Target, the glycine cleavage system H protein from Flavobacteriaceae: MLQVPKNRYYTKDHLWLQKIGIYDFYVGITDFGQKELGTIDLIELTPKKKLLKEGTSWGVVYGINNILNLMTPFDCVILERNEELQKHITYINTAPYKYWFAILSSKIETASLLTYQEYKELTQ

Starting nanobody, numbered sequentially along its chain: EVQLVESGGGLVQTGDSLRLSCAASGSISDDVIMAWFRQAPGKQRELVARVIGEDDTAYADFAKVRFTISRDTAKQTVYLQMSSLRPEDTAVYYCAVAEGSRTYWGQGTQVTVSS

Modelled complex:
Amino acid sequence: MLQVPKNRYYTKDHLWLQKIGIYDFYVGITDFGQKELGTIDLIELTPKKKLLKEGTSWGVVYGINNILNLMTPFDCVILERNEELQKHITYINTAPYKYWFAILSSKIETASLLTYQEYKELTQ
Amino acid sequence: EVQLVESGGGLVQTGDSLRLSCAASGSISDDVIMAWFRQAPGKQRELVARVIGEDDTAYADFAKVRFTISRDTAKQTVYLQMSSLRPEDTAVYYCAVAEGSRTYWGQGTQVTVSS
Repeated sequence: MLQVPKNRYYTKDHLWLQKIGIYDFYVGITDFGQKELGTIDLIELTPKKKLLKEGTSWGVVYGINNILNLMTPFDCVILERNEELQKHITYINTAPYKYWFAILSSKIETASLLTYQEYKELTQ
Repeated sequence: EVQLVESGGGLVQTGDSLRLSCAASGSISDDVIMAWFRQAPGKQRELVARVIGEDDTAYADFAKVRFTISRDTAKQTVYLQMSSLRPEDTAVYYCAVAEGSRTYWGQGTQVTVSS
């Protein structure tokens, strides 16, 4: 049974975003995304702290079934990376909405992101 | 659609070297992730090495010293050079190519290292 929390925004590439300030979001991978990966072996997040154009890779997740390239969903700055994430890698499979990967900043309007309902329809 | 064909596996002795190749057919971008995984008998598949773009490489801890991943973007081919092979390196080795959320897998090539 897939979980899709109502209090977040989503992308078609299986990221969730949770607004934490005017321009700031926690970002992580969805329950659908972690299921497609299977057991996660490795997470690599880039150390970039400058403006990234939409569609720029900021990390990669390696699972036994898939590789997920984490692409910026819009122009943004990666403010923080979760440096503790590798220590808790198994929790991403069991509690994906509790373990954020990065904090990103952007002036993007949230109306351009998927709602939980739209994301549920995308992933069934 | 991308199709992947691995080659270069076989039976070798402890201490030997072996070079695996994986050729991709179809259209792939230059900044794609290409990777080698392996699956030993009775174990889960595990990452061996990956390359992003032309030369951004990384390795699993067990592979860092003995294995080298490289890529020929003109031929759309990724290689795994394996040195100082040990019996525990016996596995099916799989090539993978990832673009966004899509991962393509080859059928695998068997590497068997005898003692």

All structures and binding effects here are computed rather than measured, so they may be mistaken.

## Candidate 1

Q: The binder's Arg50, in CDR2, forms a salt bridge with target Glu44 and both hydrogen-bonds to and packs against target Tyr62. Gly100, in CDR3, grazes target Ile67 and Asn69. What happens with lysine in place of Arg50 and isoleucine in place of Gly100?

A: The pair is predicted to weaken binding greatly, so the starting design remains the baseline. No reliable pose emerges. Lysine keeps the charge but may miss arginine's reach and flat, hydrogen-bonding tip; isoleucine could also be responsible.

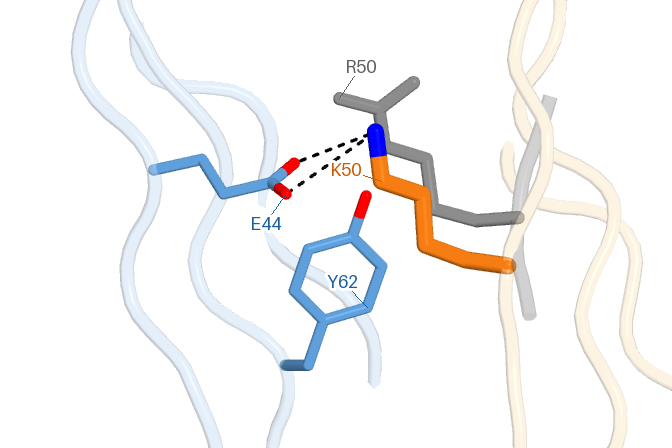
Lysine in place of Arg50 near target Glu44 and Tyr62, with the old side chain gray, the new one orange and target residues blue. Here and below, any dashes link polar atoms that lie close in one sampled model; the text follows the consensus of the predictions, so the two can differ.

## Candidate 2

Q: The binder's Thr103, in CDR3, packs against target Asn66 and hydrogen-bonds to it and to the Ile67 backbone. What about tyrosine in place of Thr103, with asparagine in place of Arg50, Glu44's partner?

A: Binding is predicted to weaken sharply, and both edits are dropped. The pose is uncertain, but asparagine cannot form a salt bridge, and tyrosine may be too bulky for threonine's spot.

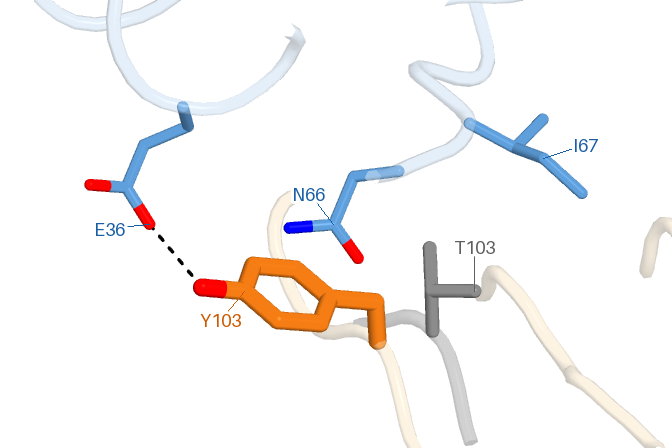
Tyrosine in place of Thr103, with target Glu36, Asn66 and Ile67.

## Candidate 3

Q: The binder's Ile33, in CDR1, rests on target Val60, Ile67 and Asn69, while Ala58, in CDR2, brushes target Glu44. How do valine in place of Ile33 and glutamate in place of Ala58 fare?

A: They are predicted to strengthen binding, and this becomes the baseline. Val33 packs against Val60, Tyr62 and Ile67, and the binder's Gly100 backbone gains a hydrogen bond to Asn69. Glu58 sits near the like-charged Glu44, so a better fit for valine is the likelier explanation, though neither edit is isolated.

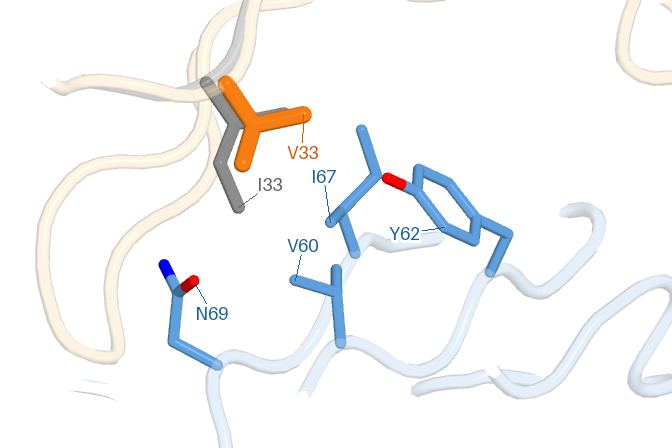
Valine in place of Ile33, with target Val60, Tyr62, Ile67 and Asn69.

## Candidate 4

Q: Glu58 lies near target Glu44, and Thr103 hydrogen-bonds to target Asn66 and the Ile67 backbone. What follows from glycine in place of Glu58 and asparagine in place of Thr103?

A: Predicted binding is about the same, and the baseline stays. Asn103 preserves threonine's hydrogen bonds and also packs on Ile67, while Gly58 has no lasting contact. Any relief from repulsion may be offset in the binder's framework, where Leu47 leaves target Leu42 and Trp105 loses its hydrogen bond to the target's Asn65 backbone.

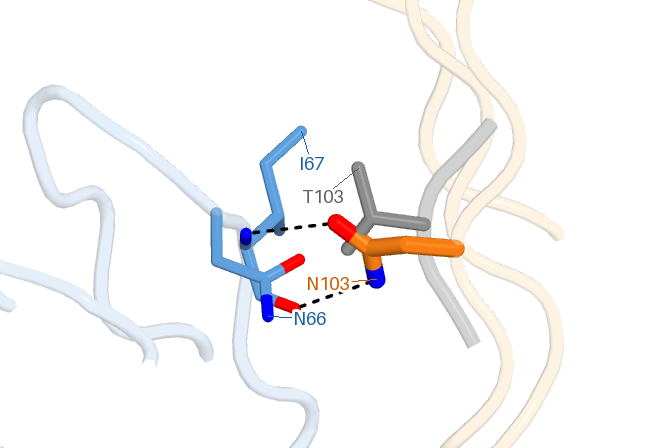
Asparagine in place of Thr103, with target Asn66 and Ile67.

## Candidate 5

Q: Val33 sits against target Val60, Tyr62 and Ile67; the binder's Glu99, in CDR3, only skims target Asn69. What do isoleucine in place of Val33 and leucine in place of Glu99 do?

A: This candidate is predicted to weaken binding and is set aside. Ile33 packs only on Val60, and Leu99 makes no stable contact. The extra carbon at 33 may spoil a close fit.

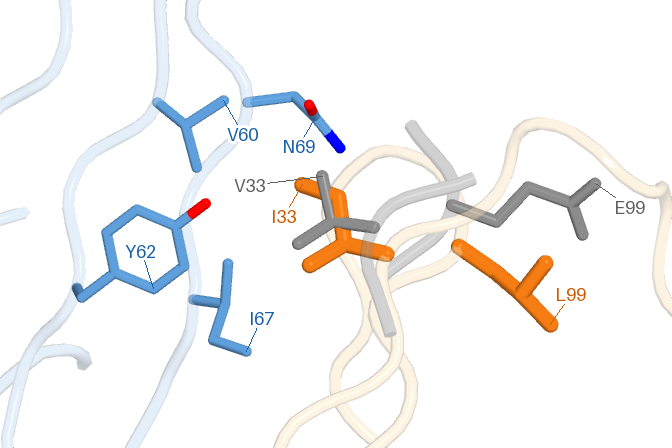
Isoleucine in place of Val33 and leucine in place of Glu99, with target Val60, Tyr62, Ile67 and Asn69.

## Candidate 6

Q: The binder's Ile52, in CDR2, lightly touches target Val60 and Tyr62, and Thr103 bonds to Asn66 and Ile67. What about valine in place of Ile52 and valine in place of Thr103?

A: A large weakening of binding is predicted, so the baseline holds. Val52 only grazes Tyr62. Val103 packs on Ile67 without threonine's hydrogen bonds, and Trp105 loses its bond to Asn65, although the binder's Gln44 now meets target Ile64. Valine resembles threonine in shape, which suggests the missing hydroxyl matters.

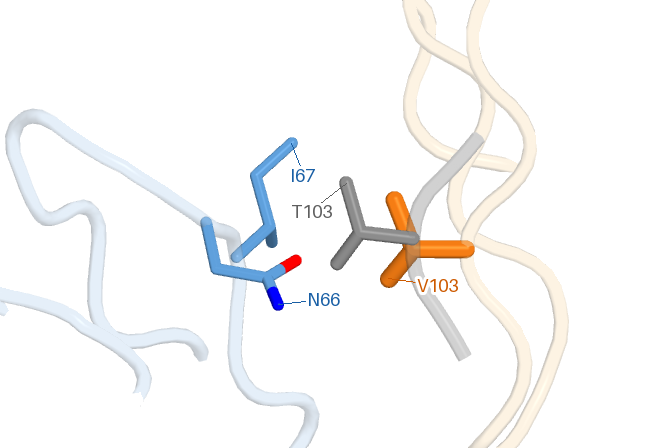
Valine in place of Thr103, with target Asn66 and Ile67.

## Candidate 7

Q: The binder's Ser101, in CDR3, hydrogen-bonds to target Asp13, and Val33 contacts Val60, Tyr62 and Ile67. How does the design respond to alanine in place of Val33 and proline in place of Ser101?

A: The edits are predicted to weaken binding and are not kept. Ala33 reaches only Tyr62, probably underfilling the hydrophobic patch. Pro101 has no hydrogen to donate and just brushes Asp13.

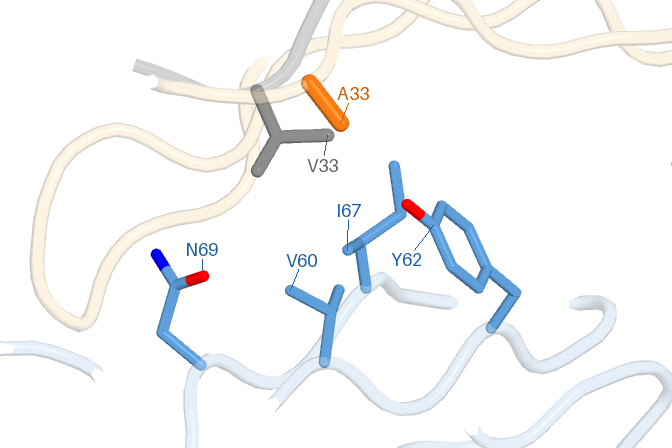
Alanine in place of Val33, with target Val60, Tyr62, Ile67 and Asn69.

## Candidate 8

Q: Arg50 engages target Glu44 and Tyr62, and Ser101 bonds to target Asp13. What comes of leucine in place of Arg50 and threonine in place of Ser101?

A: Together they are predicted to weaken binding severely, leaving the baseline unchanged. The binder shifts: Leu50 packs on target Val60, Thr101 meets target Asp13 and His14 without a hydrogen bond, and framework Arg45 loses its bond to the target's Ile64 backbone. New packing apparently cannot replace the polar anchors.

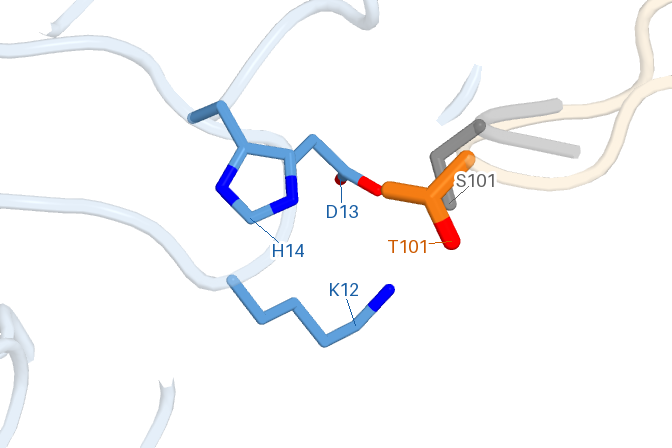
Threonine in place of Ser101, with target Lys12, Asp13 and His14.

## Candidate 9

Q: Gly100 bonds through its backbone to target Asn69, and Arg50 pairs with target Glu44. What about isoleucine in place of Arg50 and proline in place of Gly100?

A: Binding is predicted to weaken greatly, and neither edit is retained. No dependable pose is found. Isoleucine cannot pair with an acid, and proline constrains the loop and removes a backbone NH, so either could contribute.

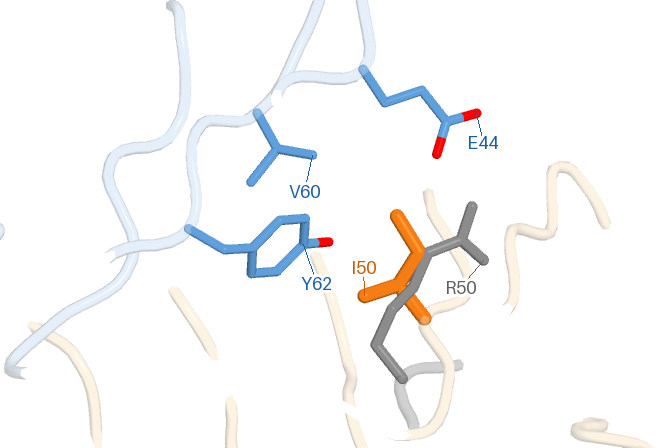
Isoleucine in place of Arg50, with target Glu44, Val60 and Tyr62.

## Candidate 10

Q: The binder's Ala98, in CDR3, packs on target Ile67, and Gly100 bonds to Asn69. What is the effect of leucine in place of Ala98 and alanine in place of Gly100?

A: The combination is predicted to weaken binding by a wide margin and is discarded. Leu98 touches Ile67 and Asn69, but Ala100 has no lasting contact and Val33 leaves Val60. The larger leucine may prop the loop away from the target.

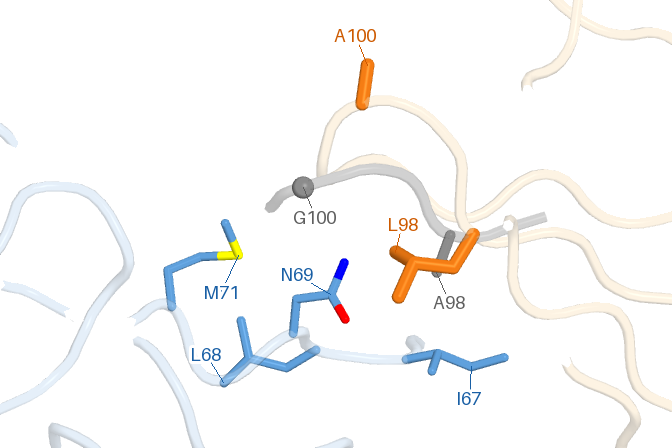
Leucine in place of Ala98 and alanine in place of Gly100, with target Ile67, Leu68, Asn69 and Met71.

## Candidate 11

Q: Gly100 bonds to target Asn69, while the binder's Arg102, also in CDR3, has no regular target contact. How do alanine in place of Gly100 and tyrosine in place of Arg102 fare?

A: This pair is predicted to strengthen binding and becomes the baseline. Ala100 keeps the bond to Asn69, adds backbone-to-backbone bonding with it, and packs on target Met71. With the small Ala98 retained, the loop seems able to settle against this strand. Tyr102 makes no consistent contact, so its share is unexplained.

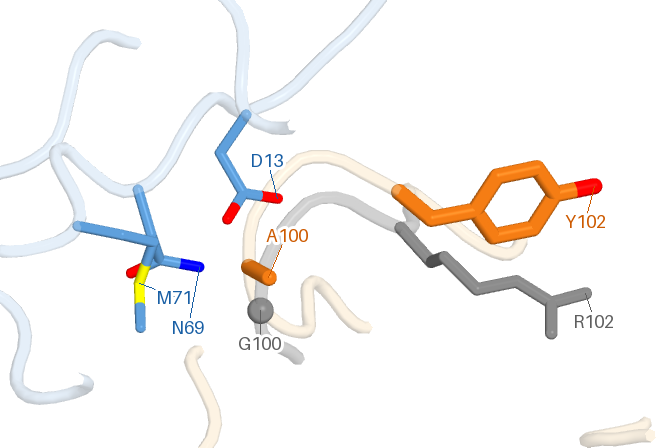
Alanine in place of Gly100 and tyrosine in place of Arg102, with target Asp13, Asn69 and Met71.

## Candidate 12

Q: Glu99 skims target Asn69, and Ala100 holds Asn69 and Met71. What happens with aspartate in place of Glu99 and glycine in place of Ala100?

A: The edits are predicted to weaken binding substantially, so the baseline stands. Gly100 still bonds to Asn69 but loses the backbone-to-backbone pairing and the Met71 contact, plausibly loosening the loop. Asp99 grazes Asn69 as glutamate did, so contacts do not reveal its role.

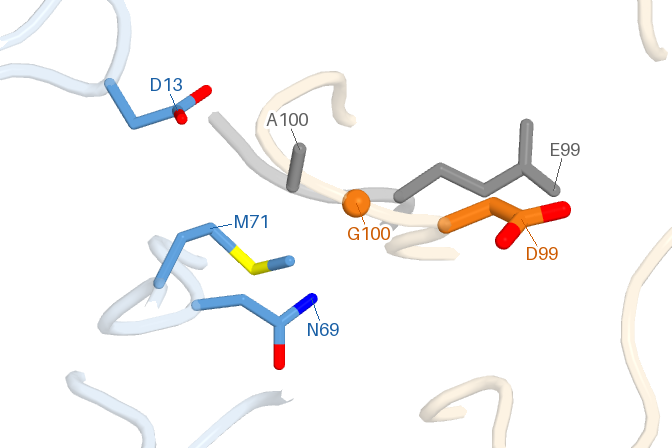
Glycine in place of Ala100 and aspartate in place of Glu99, with target Asp13, Asn69 and Met71.

## Candidate 13

Q: The binder's Val32, in CDR1, has no persistent target contact, while Ala100 touches Asn69 and Met71. What about alanine in place of Val32 and glycine in place of Ala100?

A: Here binding is predicted to weaken, and the edits are dropped. Ala32 stays clear of the target. Gly100 retains the Asn69 bonding but loses Met71, and Ser101 lets go of Asp13. Alanine's methyl group may both pack and steady the loop.

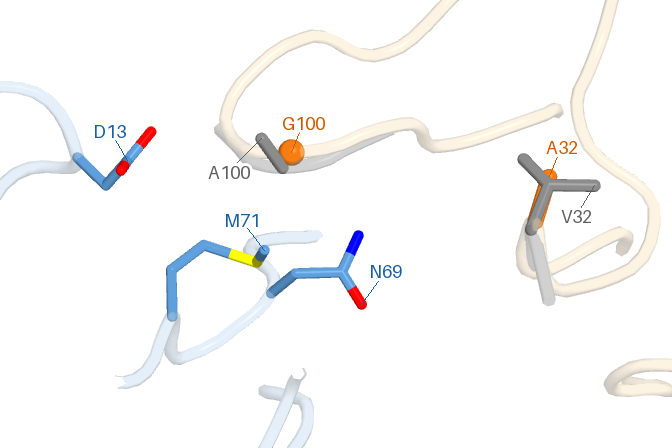
Glycine in place of Ala100 and alanine in place of Val32, with target Asp13, Asn69 and Met71.

## Candidate 14

Q: Val33 packs on target Val60, Tyr62 and Ile67, and Glu58 lies near target Glu44. What follows from isoleucine in place of Val33 and alanine in place of Glu58?

A: Restoring these starting residues is predicted to weaken binding, so the baseline is kept. Ile33 holds Val60 and Ile67 but loses Tyr62, while Ala58 brushes Glu44. Binding suffers even with the like charge gone, which again points to valine's fit.

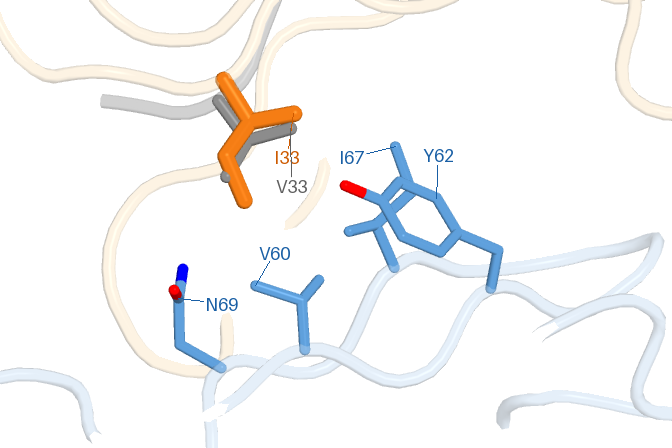
Isoleucine in place of Val33, with target Val60, Tyr62, Ile67 and Asn69.

## Candidate 15

Q: Val32 makes no lasting contact, and Thr103 bonds to target Asn66 and Ile67. How do alanine in place of Val32 and asparagine in place of Thr103 perform?

A: They are predicted to leave binding roughly unchanged, and the baseline stays. Ala32 grazes Asn69 and Met71. Asn103 packs on Asn66 and Ile67 but bonds only to the Ile67 backbone. The binder's Asp31 gains contacts with target Thr56 and Ser57, perhaps balancing the loss of Tyr62 by Val33 and Arg50.

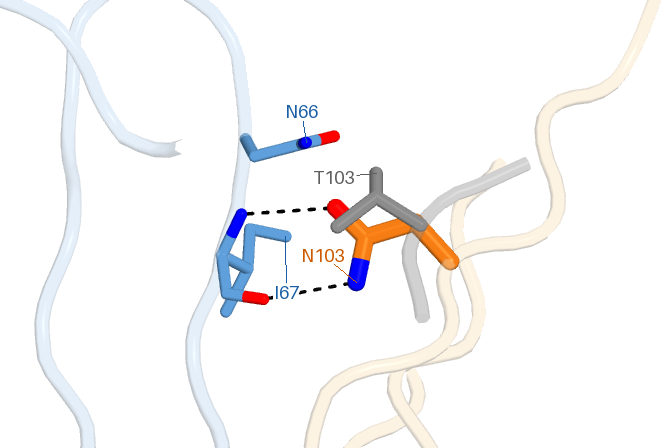
Asparagine in place of Thr103, with target Asn66 and Ile67.

## Candidate 16

Q: Ile52 brushes target Val60 and Tyr62, and Ser101 bonds to and packs against target Asp13. What about serine in place of Ile52 and aspartate in place of Ser101?

A: The pair is predicted to weaken binding drastically and is not carried forward. No trustworthy pose results. Asp101 could repel Asp13, though serine at 52 may contribute too.

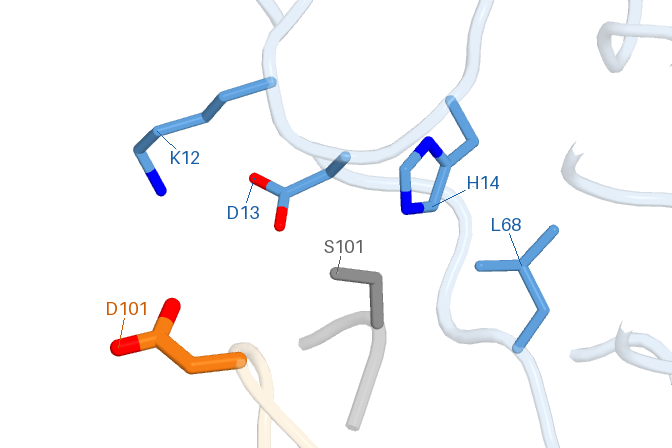
Aspartate in place of Ser101, overlaid on the baseline's pose, with target Lys12, Asp13, His14 and Leu68.

## Candidate 17

Q: Val33 contacts target Val60, Tyr62 and Ile67, and Ala100 contacts Asn69 and Met71. What comes of alanine in place of Val33 and tyrosine in place of Ala100?

A: A large weakening of binding is predicted, and the baseline holds. Tyr100 preserves alanine's contacts, but Ala33 reaches only Tyr62 and Ser101 loses Asp13. Those losses seem to outweigh Leu47's new contacts with target Asp41 and Leu42.

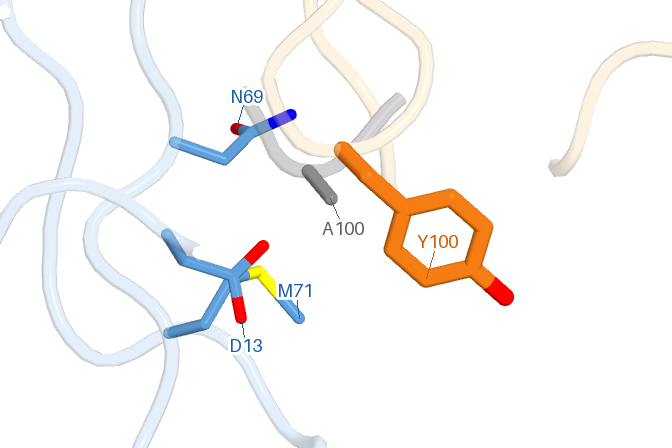
Tyrosine in place of Ala100, with target Asp13, Asn69 and Met71.

## Candidate 18

Q: Arg50 holds target Glu44 and Tyr62, and Ala100 holds target Asn69 and Met71. What happens with histidine in place of Arg50 and histidine in place of Ala100?

A: These edits are predicted to weaken binding and are left out. His50 keeps the Tyr62 contacts and packs on Glu44 without a salt bridge. His100 retains Met71 and the backbone pairing with Asn69, and takes over the Asp13 bond from Ser101. The pose shifts and Arg45 loses its Ile64 bond, so the rings probably compensate only partly.

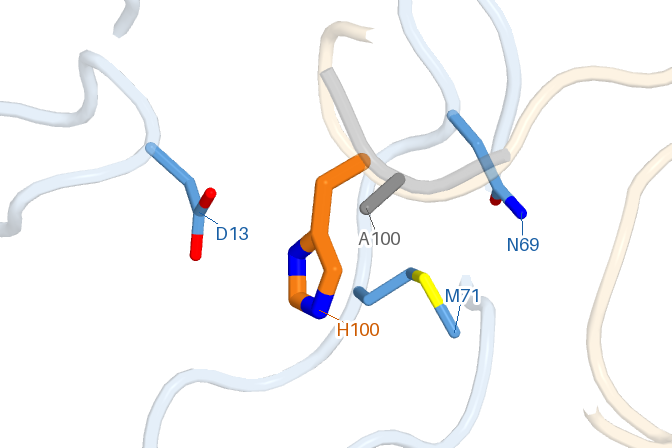
Histidine in place of Ala100, with target Asp13, Asn69 and Met71.

## What this target wants

The best design is candidate 11, which carries Val33, Glu58, Ala100 and Tyr102 and is predicted, with a confidently modelled interface, to bind far more strongly than the start.

Final sequence: EVQLVESGGGLVQTGDSLRLSCAASGSISDDVVMAWFRQAPGKQRELVARVIGEDDTEYADFAKVRFTISRDTAKQTVYLQMSSLRPEDTAVYYCAVAEASYTYWGQGTQVTVSS

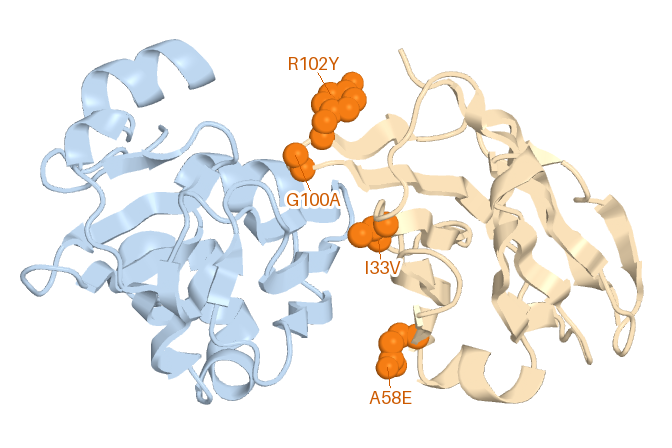
The final complex, with the target pale blue, the binder pale orange and side chains that differ from the start as orange spheres.

Because edits came in pairs, each preference is an inference. The predictions favor arginine at binder position 50, facing target Glu44 and Tyr62; every candidate replacing it fares worse. At 33 they favor valine over isoleucine or alanine, against the target's Val60, Tyr62 and Ile67.

In CDR3, they favor alanine at 98 against target Ile67, alanine at 100 beside Asn69 and Met71, and serine at 101 for Asp13. Position 103 suits a compact hydrogen-bonding residue, threonine or asparagine, by Asn66 and Ile67. The binder's unedited framework residues Phe37, Arg45, Leu47 and Trp105 contact target Ile67, Ile64, Tyr62 and Asn65, respectively. Glu58 and Tyr102 have no demonstrated benefit of their own.

The predictions argue against losing the salt bridge at 50, adding bulk at 98, putting glycine, proline or a large side chain at 100, placing an acid at 101, and using valine or tyrosine at 103.